# Fitting a nanobody to a DUF3551 protein

The surface this nanobody covers is mostly helical: a patch of hydrophobic side chains bordered by glutamines and acidic residues. It belongs to the target, a DUF3551 domain-containing protein from Betaproteobacteria. Every structure and binding change here is computed, and none is measured in the lab.

Target sequence: MNSSIKNRQAFLSCFYTFIRFFKRMGFVWFVWILSFNISFANSSNCYAIKNTDAKNFCLAISQQQASYCYSIRESDDKNMCLAQVKKQKSSCYSIKSSDQKNQCLALVP

Starting nanobody: QVQLQESGGGLVQPGGSLRLSCAASGTDFALLWMGWYRQAPGKERELVASIFLGENTYYAESVEGRFTISRDNVKNTLYLQMNSLKPEDTAMYYCRDSLYKSWGQGTQVTVSS

The two are predicted to dock like this:
């Protein structure tokens, strides 16, 4: 999850671009972006989802538990879920839809 | 179930800009994985940009550097900022929720002198 800082645009550490004291020793950073969508990663919101595959996807991401991915019935969505939770592109290559595979490869850190 | 409504399309000259919006509504939902697609006359629908968890983005090569996808979690609205528009960008643009497999009805973008 968090690595995505380079994506992190990252956030915390980021990004060398700044400043303060030439190097950021007491610097200012626009740290705003850890804008995680933390609020929507809250797993309690996931339980309101009626579509079972979407619910399991939500729970897998918010709780970072691959076990929810294995309950997803659509294989391409399951593989996207696994790639995201495990932070490994290997599951992306099992995706059959080329658009979804390309998204997986680009969106998985 | 989620309902998606696009807006912001229109006629614009080459080099111009437009900002598309996609308002999401419906029962409680998370909007974890959203995207913009487009379909030009006589062509297949193609992915333009997508965003995962509000921060990880993907862009088709034809639009990278010109288009920016973003979303507002408070308003549950997805955006596509389109700059440096070209006649090739003329298409019907659709918003999609990849988890719910839901589509909007589309908004037309026409780039023409």
């Amino acid at each position: 999850m968090n690595s995505s800082i380079k994506n992190r645009q990252a956030f915390l550490s980021c990004f060398y671009t700044f400043i303060r004291f030439f190097k950021r020793m007491g610097f200012v950073w626009f740290v705003w972006i850890l804008s995680f969508n933390i609020s929507f990663a809250n797993s309690s919101n996931c339980y309101a989802i009626k579509n079972t595959d979407a619910k399991n996807f939500c729970l897998a991401i918010s709780q970072q538990q691959a076990s929810y991915c294995y309950s997803i019935r659509e294989s391409d969505d399951k593989n996207m879920c696994l790639a995201q939770v495990k932070k490994q592109k290997s599951s992306c290559y099992s995706i059959k839809s080329s658009d979804q595979k390309n998204q997986c490869l680009a969106l998985v850190p | 179930q989620v309902q998606l409504q696009e807006s912001g399309g229109g006629l614009v000259q080459p080099g111009g800009s437009l900002r598309l919006s996609c308002a999401a509504s419906g029962t409680d939902f998370a909007l974890l994985w959203m995207g913009w697609y487009r379909q030009a006359p006589g062509k297949e629908r193609e992915l333009v940009a997508s965003i995962f968890l509000g921060e990880n983005t993907y862009y088709a090569e034809s639009v990278e550097g010109r288009f920016t996808i973003s979303r507002d979690n408070v308003k549950n609205t997805l955006y596509l900022q389109m700059n440096s528009l070209k006649p090739e960008d003329t298409a019907m643009y659709y918003c999609r929720d990849s988890l719910y497999k839901s589509w909007g009805q589309g908004t037309q973008v026409t780039v023409s002198s």

Numbering runs sequentially along each chain, not by an antibody scheme. Each round mutates the incumbent, the best binder so far, and is compared with it.

## The three binding loops

Round 1. Could changing CDR1's Ala30 to Leu cost the binder some of its grip?

Prediction: No, the grip stays about as before. Alanine only grazes target Ile49 and Cys58, while leucine reaches target Asn45. A greasy side chain probably gains little from that polar partner, and Ala30 stays.

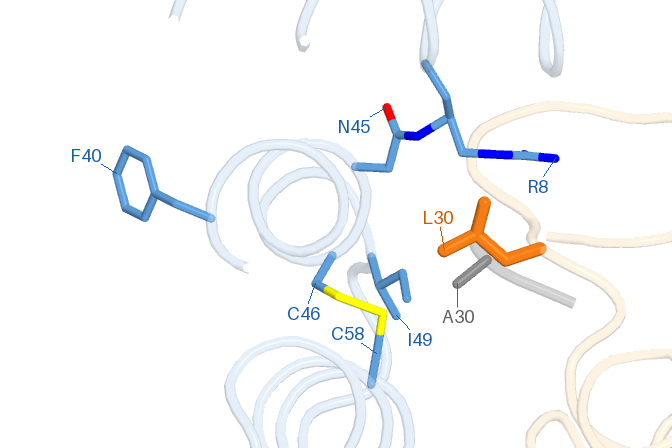
Ala30 to Leu near target Asn45, Ile49 and Cys58, with the old side chain gray, the new one orange and target residues blue. Throughout, dashed lines are the polar contacts of just the one model drawn; the text counts only contacts that most of the models share.

Round 2. Does the variant with Ser98 to Phe, in CDR3, hold the target more tightly?

Prediction: Seemingly yes. Serine has no lasting contact, whereas the ring lies against target Gln103, plausibly filling unused space. The binder's framework also engages target Asp99, through a hydrogen bond from Tyr37 and contact from Leu47. This variant becomes the incumbent.

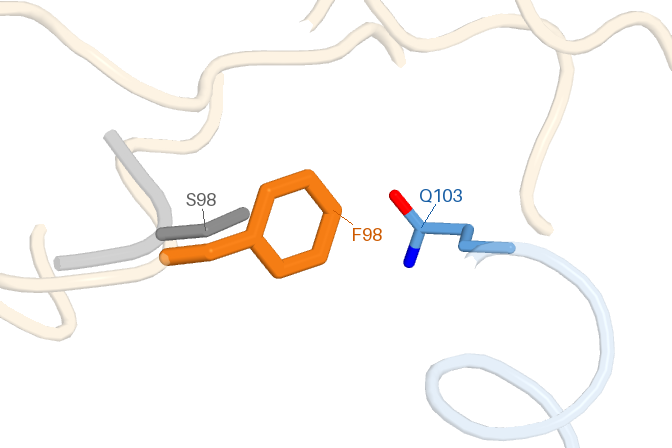
Ser98 to Phe beside target Gln103.

Round 3. With CDR2's Phe52 to Leu, is binding tightened or loosened?

Prediction: Tightened, by the look of it. Leucine keeps target Phe57, Gln84 and Leu107 but gives up Ile61 and Met80. Meanwhile, binder Asp28 gains hydrogen bonds to the backbone of target Lys50 and Asn51. The smaller side chain may let the whole binder settle better, and Leu52 is carried forward.

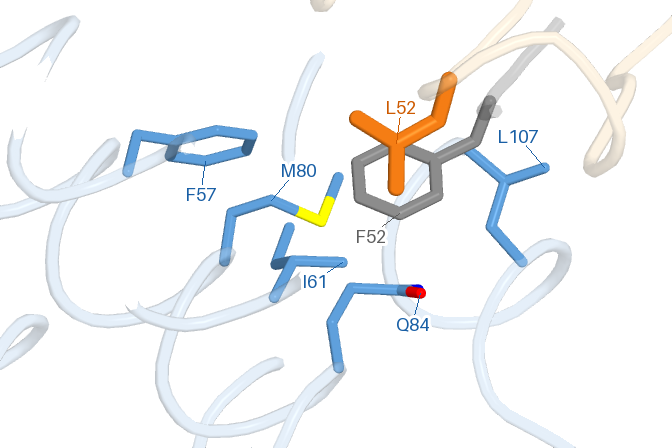
Phe52 to Leu among target Phe57, Ile61, Met80, Gln84 and Leu107.

## CDR2 and the loops around it

Round 4. Is binding impaired by Thr57 to Leu in CDR2?

Prediction: Yes, severely, so Thr57 stays. Either residue merely brushes target Leu107, and local contacts do not explain the drop. Binder Asp28 loses its hold on target Lys50 and Asn51, suggesting an indirect effect on how the binder sits.

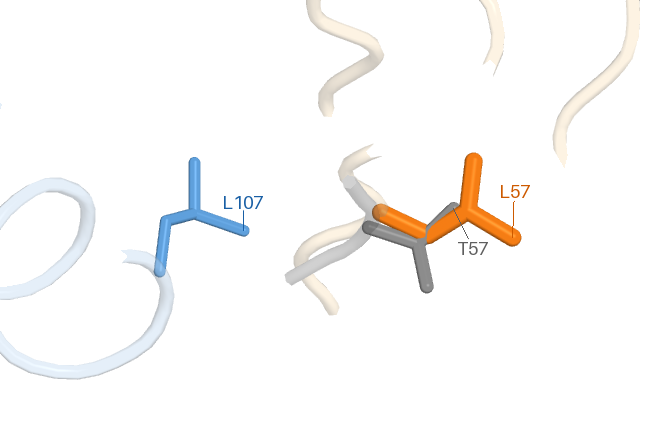
Thr57 to Leu near target Leu107.

Round 5. Could Asp28 to Val in CDR1, with Phe98 to Leu and Tyr100 to Trp in CDR3, cost the binder some grip?

Prediction: Yes, the grip loosens greatly. Valine's side chain cannot replace aspartate's hydrogen bonds to the target backbone, and Leu98 scarcely reaches target Gln103. Trp100 meets target Ile49 instead of Asn51 and Ala54. Any of these could contribute, and none is kept.

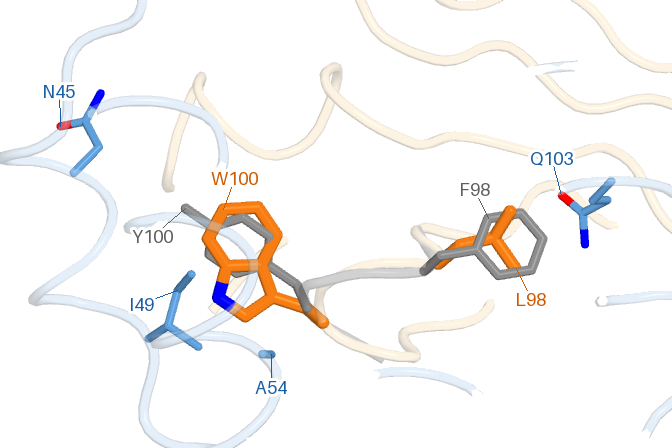
Tyr100 to Trp and Phe98 to Leu near target Ile49, Ala54 and Gln103, with the old binder laid onto the new pose.

Round 6. Does the variant with Ser50 to His, in CDR2, hold on more tightly?

Prediction: Seemingly not; its grip loosens sharply. Serine hydrogen-bonds to target Gln103, while histidine leans on target Leu107. The binder shifts, and its Trp33 also loses a hydrogen bond to that glutamine. The ring is probably too bulky here, and Ser50 stays.

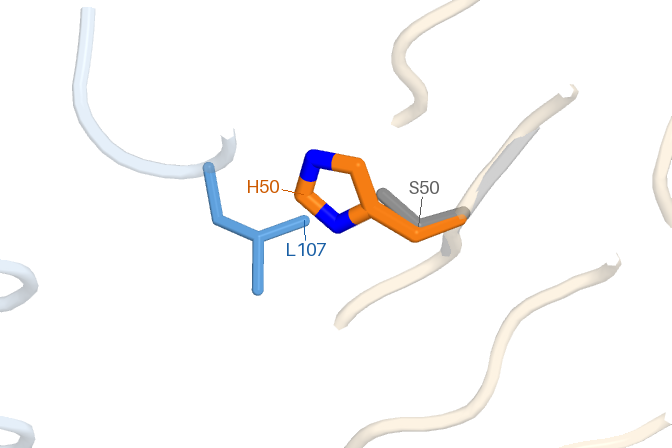
Ser50 to His beside target Leu107, with the old binder laid onto the new pose.

Round 7. With CDR2's Asn56 to Gln, is binding tightened or loosened?

Prediction: Seemingly neither. The longer amide preserves the hydrogen bond to target Gln84 and adds contact with target Leu107. The extra reach brings no clear benefit, so the incumbent stands.

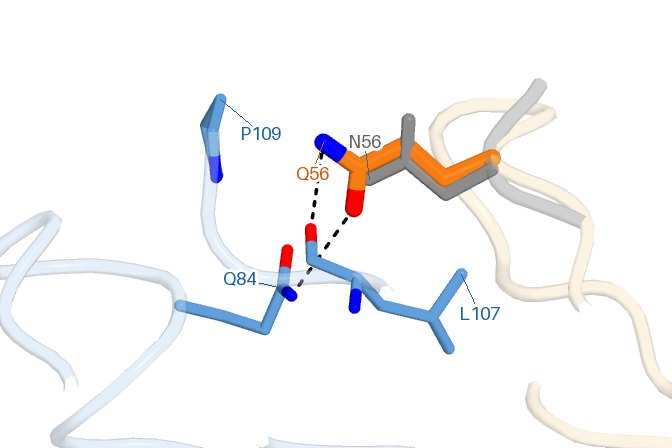
Asn56 to Gln near target Gln84, Leu107 and Pro109.

Round 8. Is binding impaired by Leu32 to Ile in CDR1?

Prediction: No, it is preserved. Isoleucine keeps target Ala54 and Cys58 and adds Phe57, while binder Ala30 slips off target Ile49. This hydrophobic spot appears to accept either shape, and Leu32 remains.

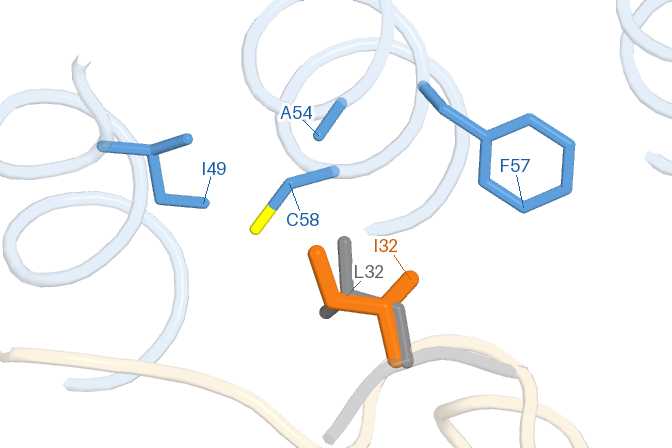
Leu32 to Ile among target Ile49, Ala54, Phe57 and Cys58.

Round 9. Could CDR2's Ser50 to Asp cost the binder some grip?

Prediction: Yes, the grip loosens drastically. The model cannot place this variant reliably, so its contacts are unknown. A larger, charged group is probably hard to bury where serine bonds to target Gln103. As with histidine, the incumbent keeps its small, neutral serine.

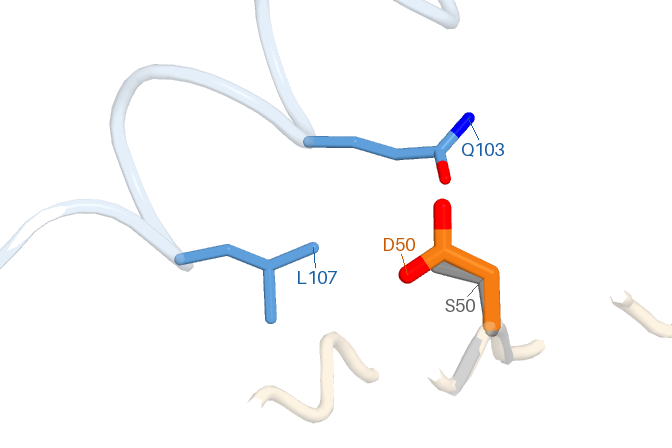
Ser50 to Asp near target Gln103 and Leu107, with the variant laid onto the earlier design's pose.

## The hydrophobic patch and its rim

Round 10. Does the variant with Leu52 to Met in CDR2, plus Phe98 to Leu and Leu99 to Glu in CDR3, hold on more tightly?

Prediction: Seemingly not; its grip is far looser. No trustworthy arrangement emerges, and the variant is dropped. Binder Leu99 normally rests against target Ala54, Phe57 and Asp77, so glutamate would bring negative charge beside hydrophobic groups and another acid. That is a plausible cause, but the other mutations may share the blame.

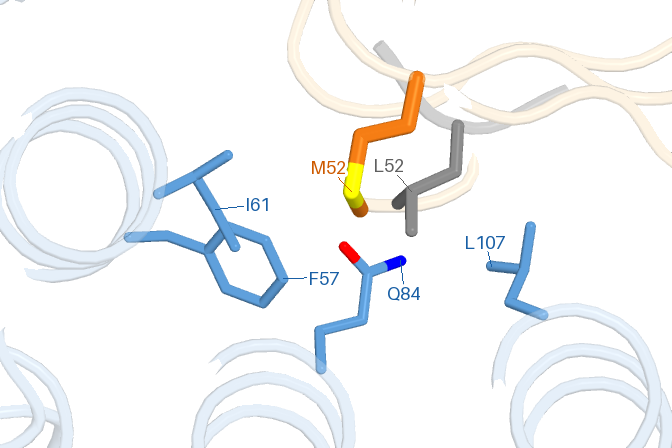
Leu52 to Met among target Phe57, Ile61, Gln84 and Leu107.

Round 11. With Leu53 to Val and Asn56 to Lys in CDR2, plus Tyr100 to Leu in CDR3, is binding tightened or loosened?

Prediction: Tightened, by the look of it. Valine retains target Ile61, lysine retains the hydrogen bond to target Gln84, and Leu100 keeps target Asn51 while releasing Ala54. Binder Leu52 now reaches target Met80. Trimming bulk may improve the fit, but no single mutation can be credited. All three enter the incumbent.

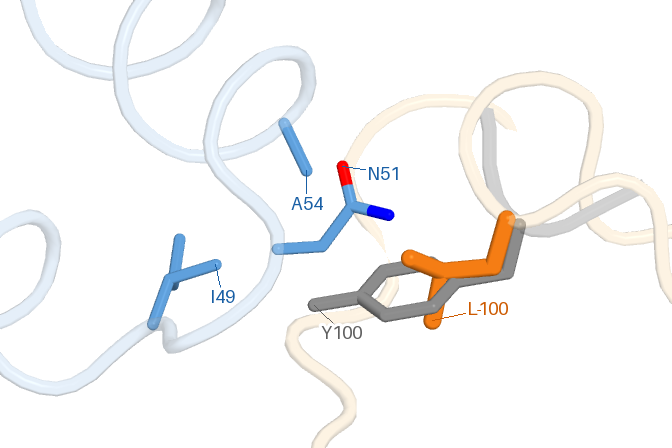
Tyr100 to Leu near target Ile49, Asn51 and Ala54.

Round 12. Is binding impaired by Tyr58 to Phe in CDR2?

Prediction: No, it is preserved. Both rings lie against target Asn102, Gln103 and Ala106, which suggests that the hydroxyl contributes little. With nothing gained, Tyr58 stays.

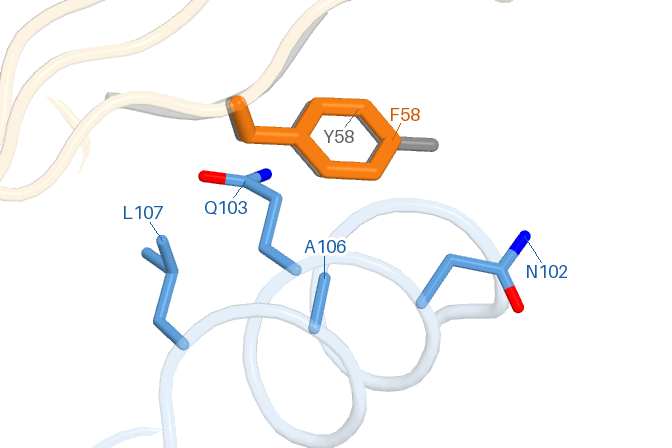
Tyr58 to Phe beside target Asn102, Gln103, Ala106 and Leu107.

Round 13. Could Leu52 to Val in CDR2, with Phe98 to Asp and Leu100 to Ile in CDR3, cost the binder some grip?

Prediction: Yes, the grip loosens greatly. Valine keeps target Leu107 but falls short of Phe57, Met80 and Gln84. Asp98 hardly meets target Gln103, and Ile100 only skims target Asn51 and Ala54. The binder's hydrogen bonds to target Asp99 and Gln84 also vanish. Contact thins in several places at once, so the causes cannot be separated. The incumbent stands.

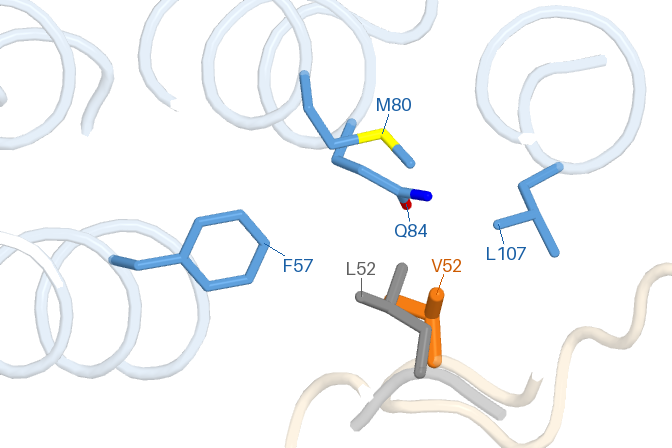
Leu52 to Val among target Phe57, Met80, Gln84 and Leu107.

Round 14. Does the variant with Lys56 to Arg, in CDR2, hold on more tightly?

Prediction: Seemingly not; its grip stays similar. Arginine gives up the hydrogen bond to target Gln84 and rests against target Pro109. That bond therefore looks replaceable, though Lys56 is retained.

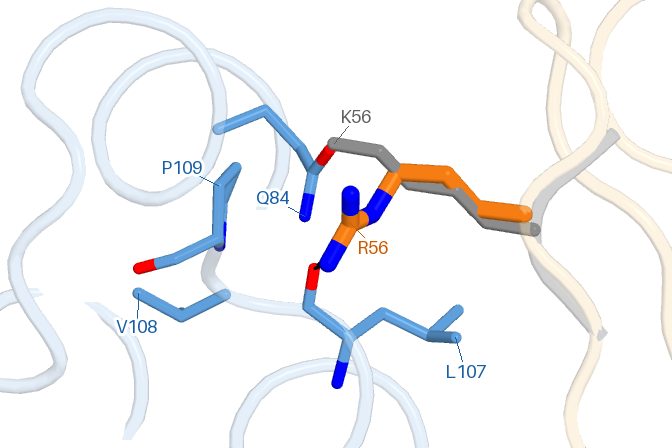
Lys56 to Arg near target Gln84, Leu107, Val108 and Pro109.

Round 15. With Leu52 to Phe and Val53 to Asn in CDR2, plus Phe98 to Tyr in CDR3, is binding tightened or loosened?

Prediction: Loosened, by the look of it. Phe52 gains target Ile61 but loses Leu107, and polar Asn53 makes only faint contact with that isoleucine. Tyr98 adds a hydrogen bond to target Gln103. Round 3 makes the restored phenylalanine a suspect, although asparagine also seems a poor partner for a hydrophobic residue. None is kept.

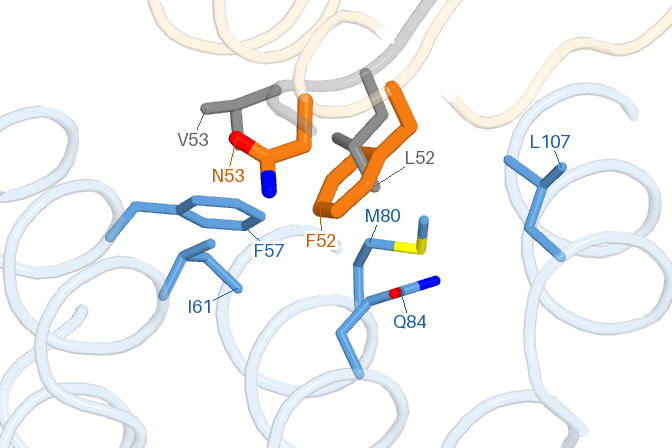
Leu52 to Phe and Val53 to Asn among target Phe57, Ile61, Met80, Gln84 and Leu107.

## Around target Gln103 and Ile49

Round 16. Is binding impaired by Ala30 to Leu in CDR1, Tyr58 to Arg in CDR2 and Phe98 to Tyr in CDR3?

Prediction: Yes, severely. Leu30 trades target Ile49 for Asn45, and Arg58 keeps target Gln103 and Ala106 but loses Asn102. Tyr98 again bonds to target Gln103, while binder Tyr37 and Leu47 lie less closely against target Asp99. Flexible, charged arginine may substitute poorly for a ring, but it is not tested alone. The variant is dropped.

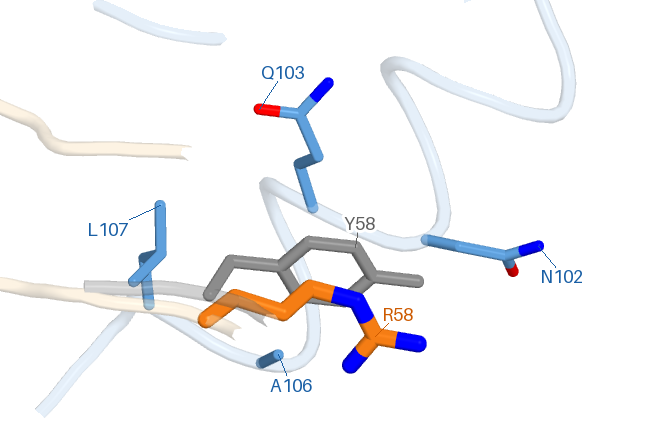
Tyr58 to Arg beside target Asn102, Gln103, Ala106 and Leu107.

Round 17. Could CDR3's Phe98 to Tyr, by itself, cost the binder some grip?

Prediction: No, the grip stays about as before. Tyrosine keeps contact with target Gln103, hydrogen-bonds to it and reaches target Gln100. The new bond may only repay the cost of taking a hydroxyl out of water. This points to the accompanying mutations, or their combinations, as the trouble in rounds 15 and 16. Phe98 stays.

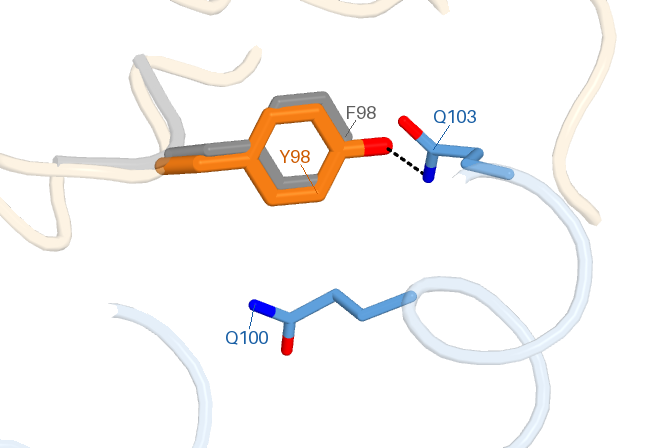
Phe98 to Tyr beside target Gln100 and Gln103.

Round 18. Does the variant with Ala30 to Ser and Leu32 to Ile in CDR1, plus Val53 to Pro in CDR2, hold on more tightly?

Prediction: Seemingly not; its grip stays similar. Serine still touches target Ile49, and proline still meets target Ile61. Ile32 keeps target Cys58 while exchanging Ala54 for Phe57. These similarly sized replacements appear to fill much the same space, and the incumbent stands.

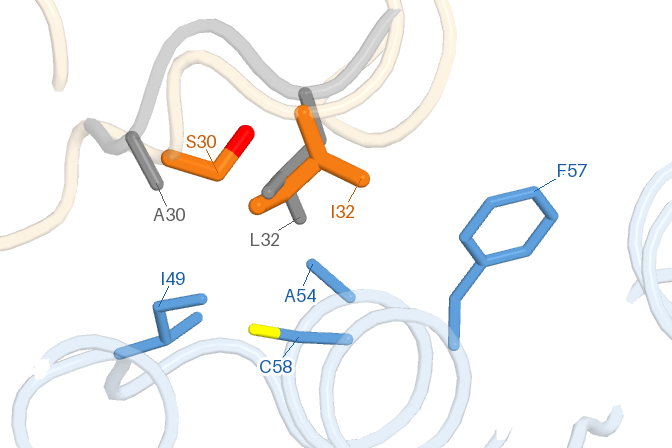
Leu32 to Ile and Ala30 to Ser among target Ile49, Ala54, Phe57 and Cys58.

## What the target wants from a binder

The best design comes from round 11 and is predicted to bind far better than the starting nanobody, with a confidently modelled interface. It carries Phe52 to Leu, Leu53 to Val, Asn56 to Lys, Ser98 to Phe and Tyr100 to Leu.

Final nanobody: QVQLQESGGGLVQPGGSLRLSCAASGTDFALLWMGWYRQAPGKERELVASILVGEKTYYAESVEGRFTISRDNVKNTLYLQMNSLKPEDTAMYYCRDFLLKSWGQGTQVTVSS

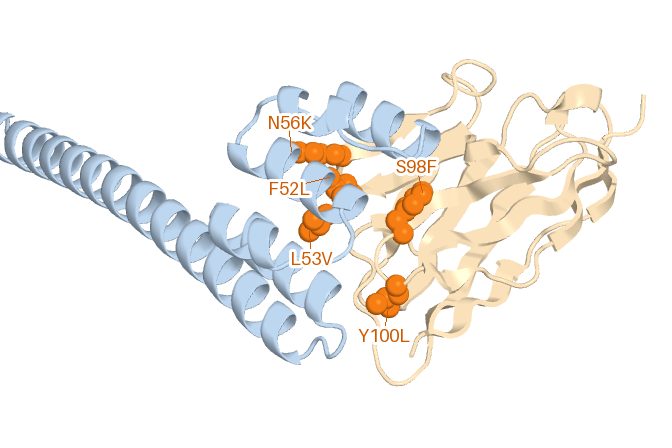
The whole final complex, with the target pale blue, the binder pale orange and side chains that differ from the start shown as orange spheres.

The predictions favor surrounding target Gln103 with hydrogen bonds from binder Trp33 and a small, neutral Ser50, plus aromatic rings at binder positions 58 and 98. Phenylalanine or tyrosine serves at either.

On the hydrophobic patch, they favor medium-sized aliphatic side chains. Binder Leu52 covers target Phe57, Met80 and Leu107, and does better than phenylalanine. Binder Leu32 and Leu99 cover target Ala54 and neighboring residues, while binder Val53 meets target Ile61.

Around the rim, the favored design bonds Asp28 to the backbone of target Lys50 and Asn51, and Tyr37 to target Asp99. Its Lys101 forms a salt bridge with target Asp77. These contacts are not tested in isolation. Binder positions 30 and 56 tolerate some variety.

The predictions argue most directly against histidine or aspartate at binder position 50 and leucine at 57. On the weaker evidence of combined mutations, they also discourage losing Asp28, shrinking binder positions 52 or 98, and putting charge at binder positions 58, 98 or 99.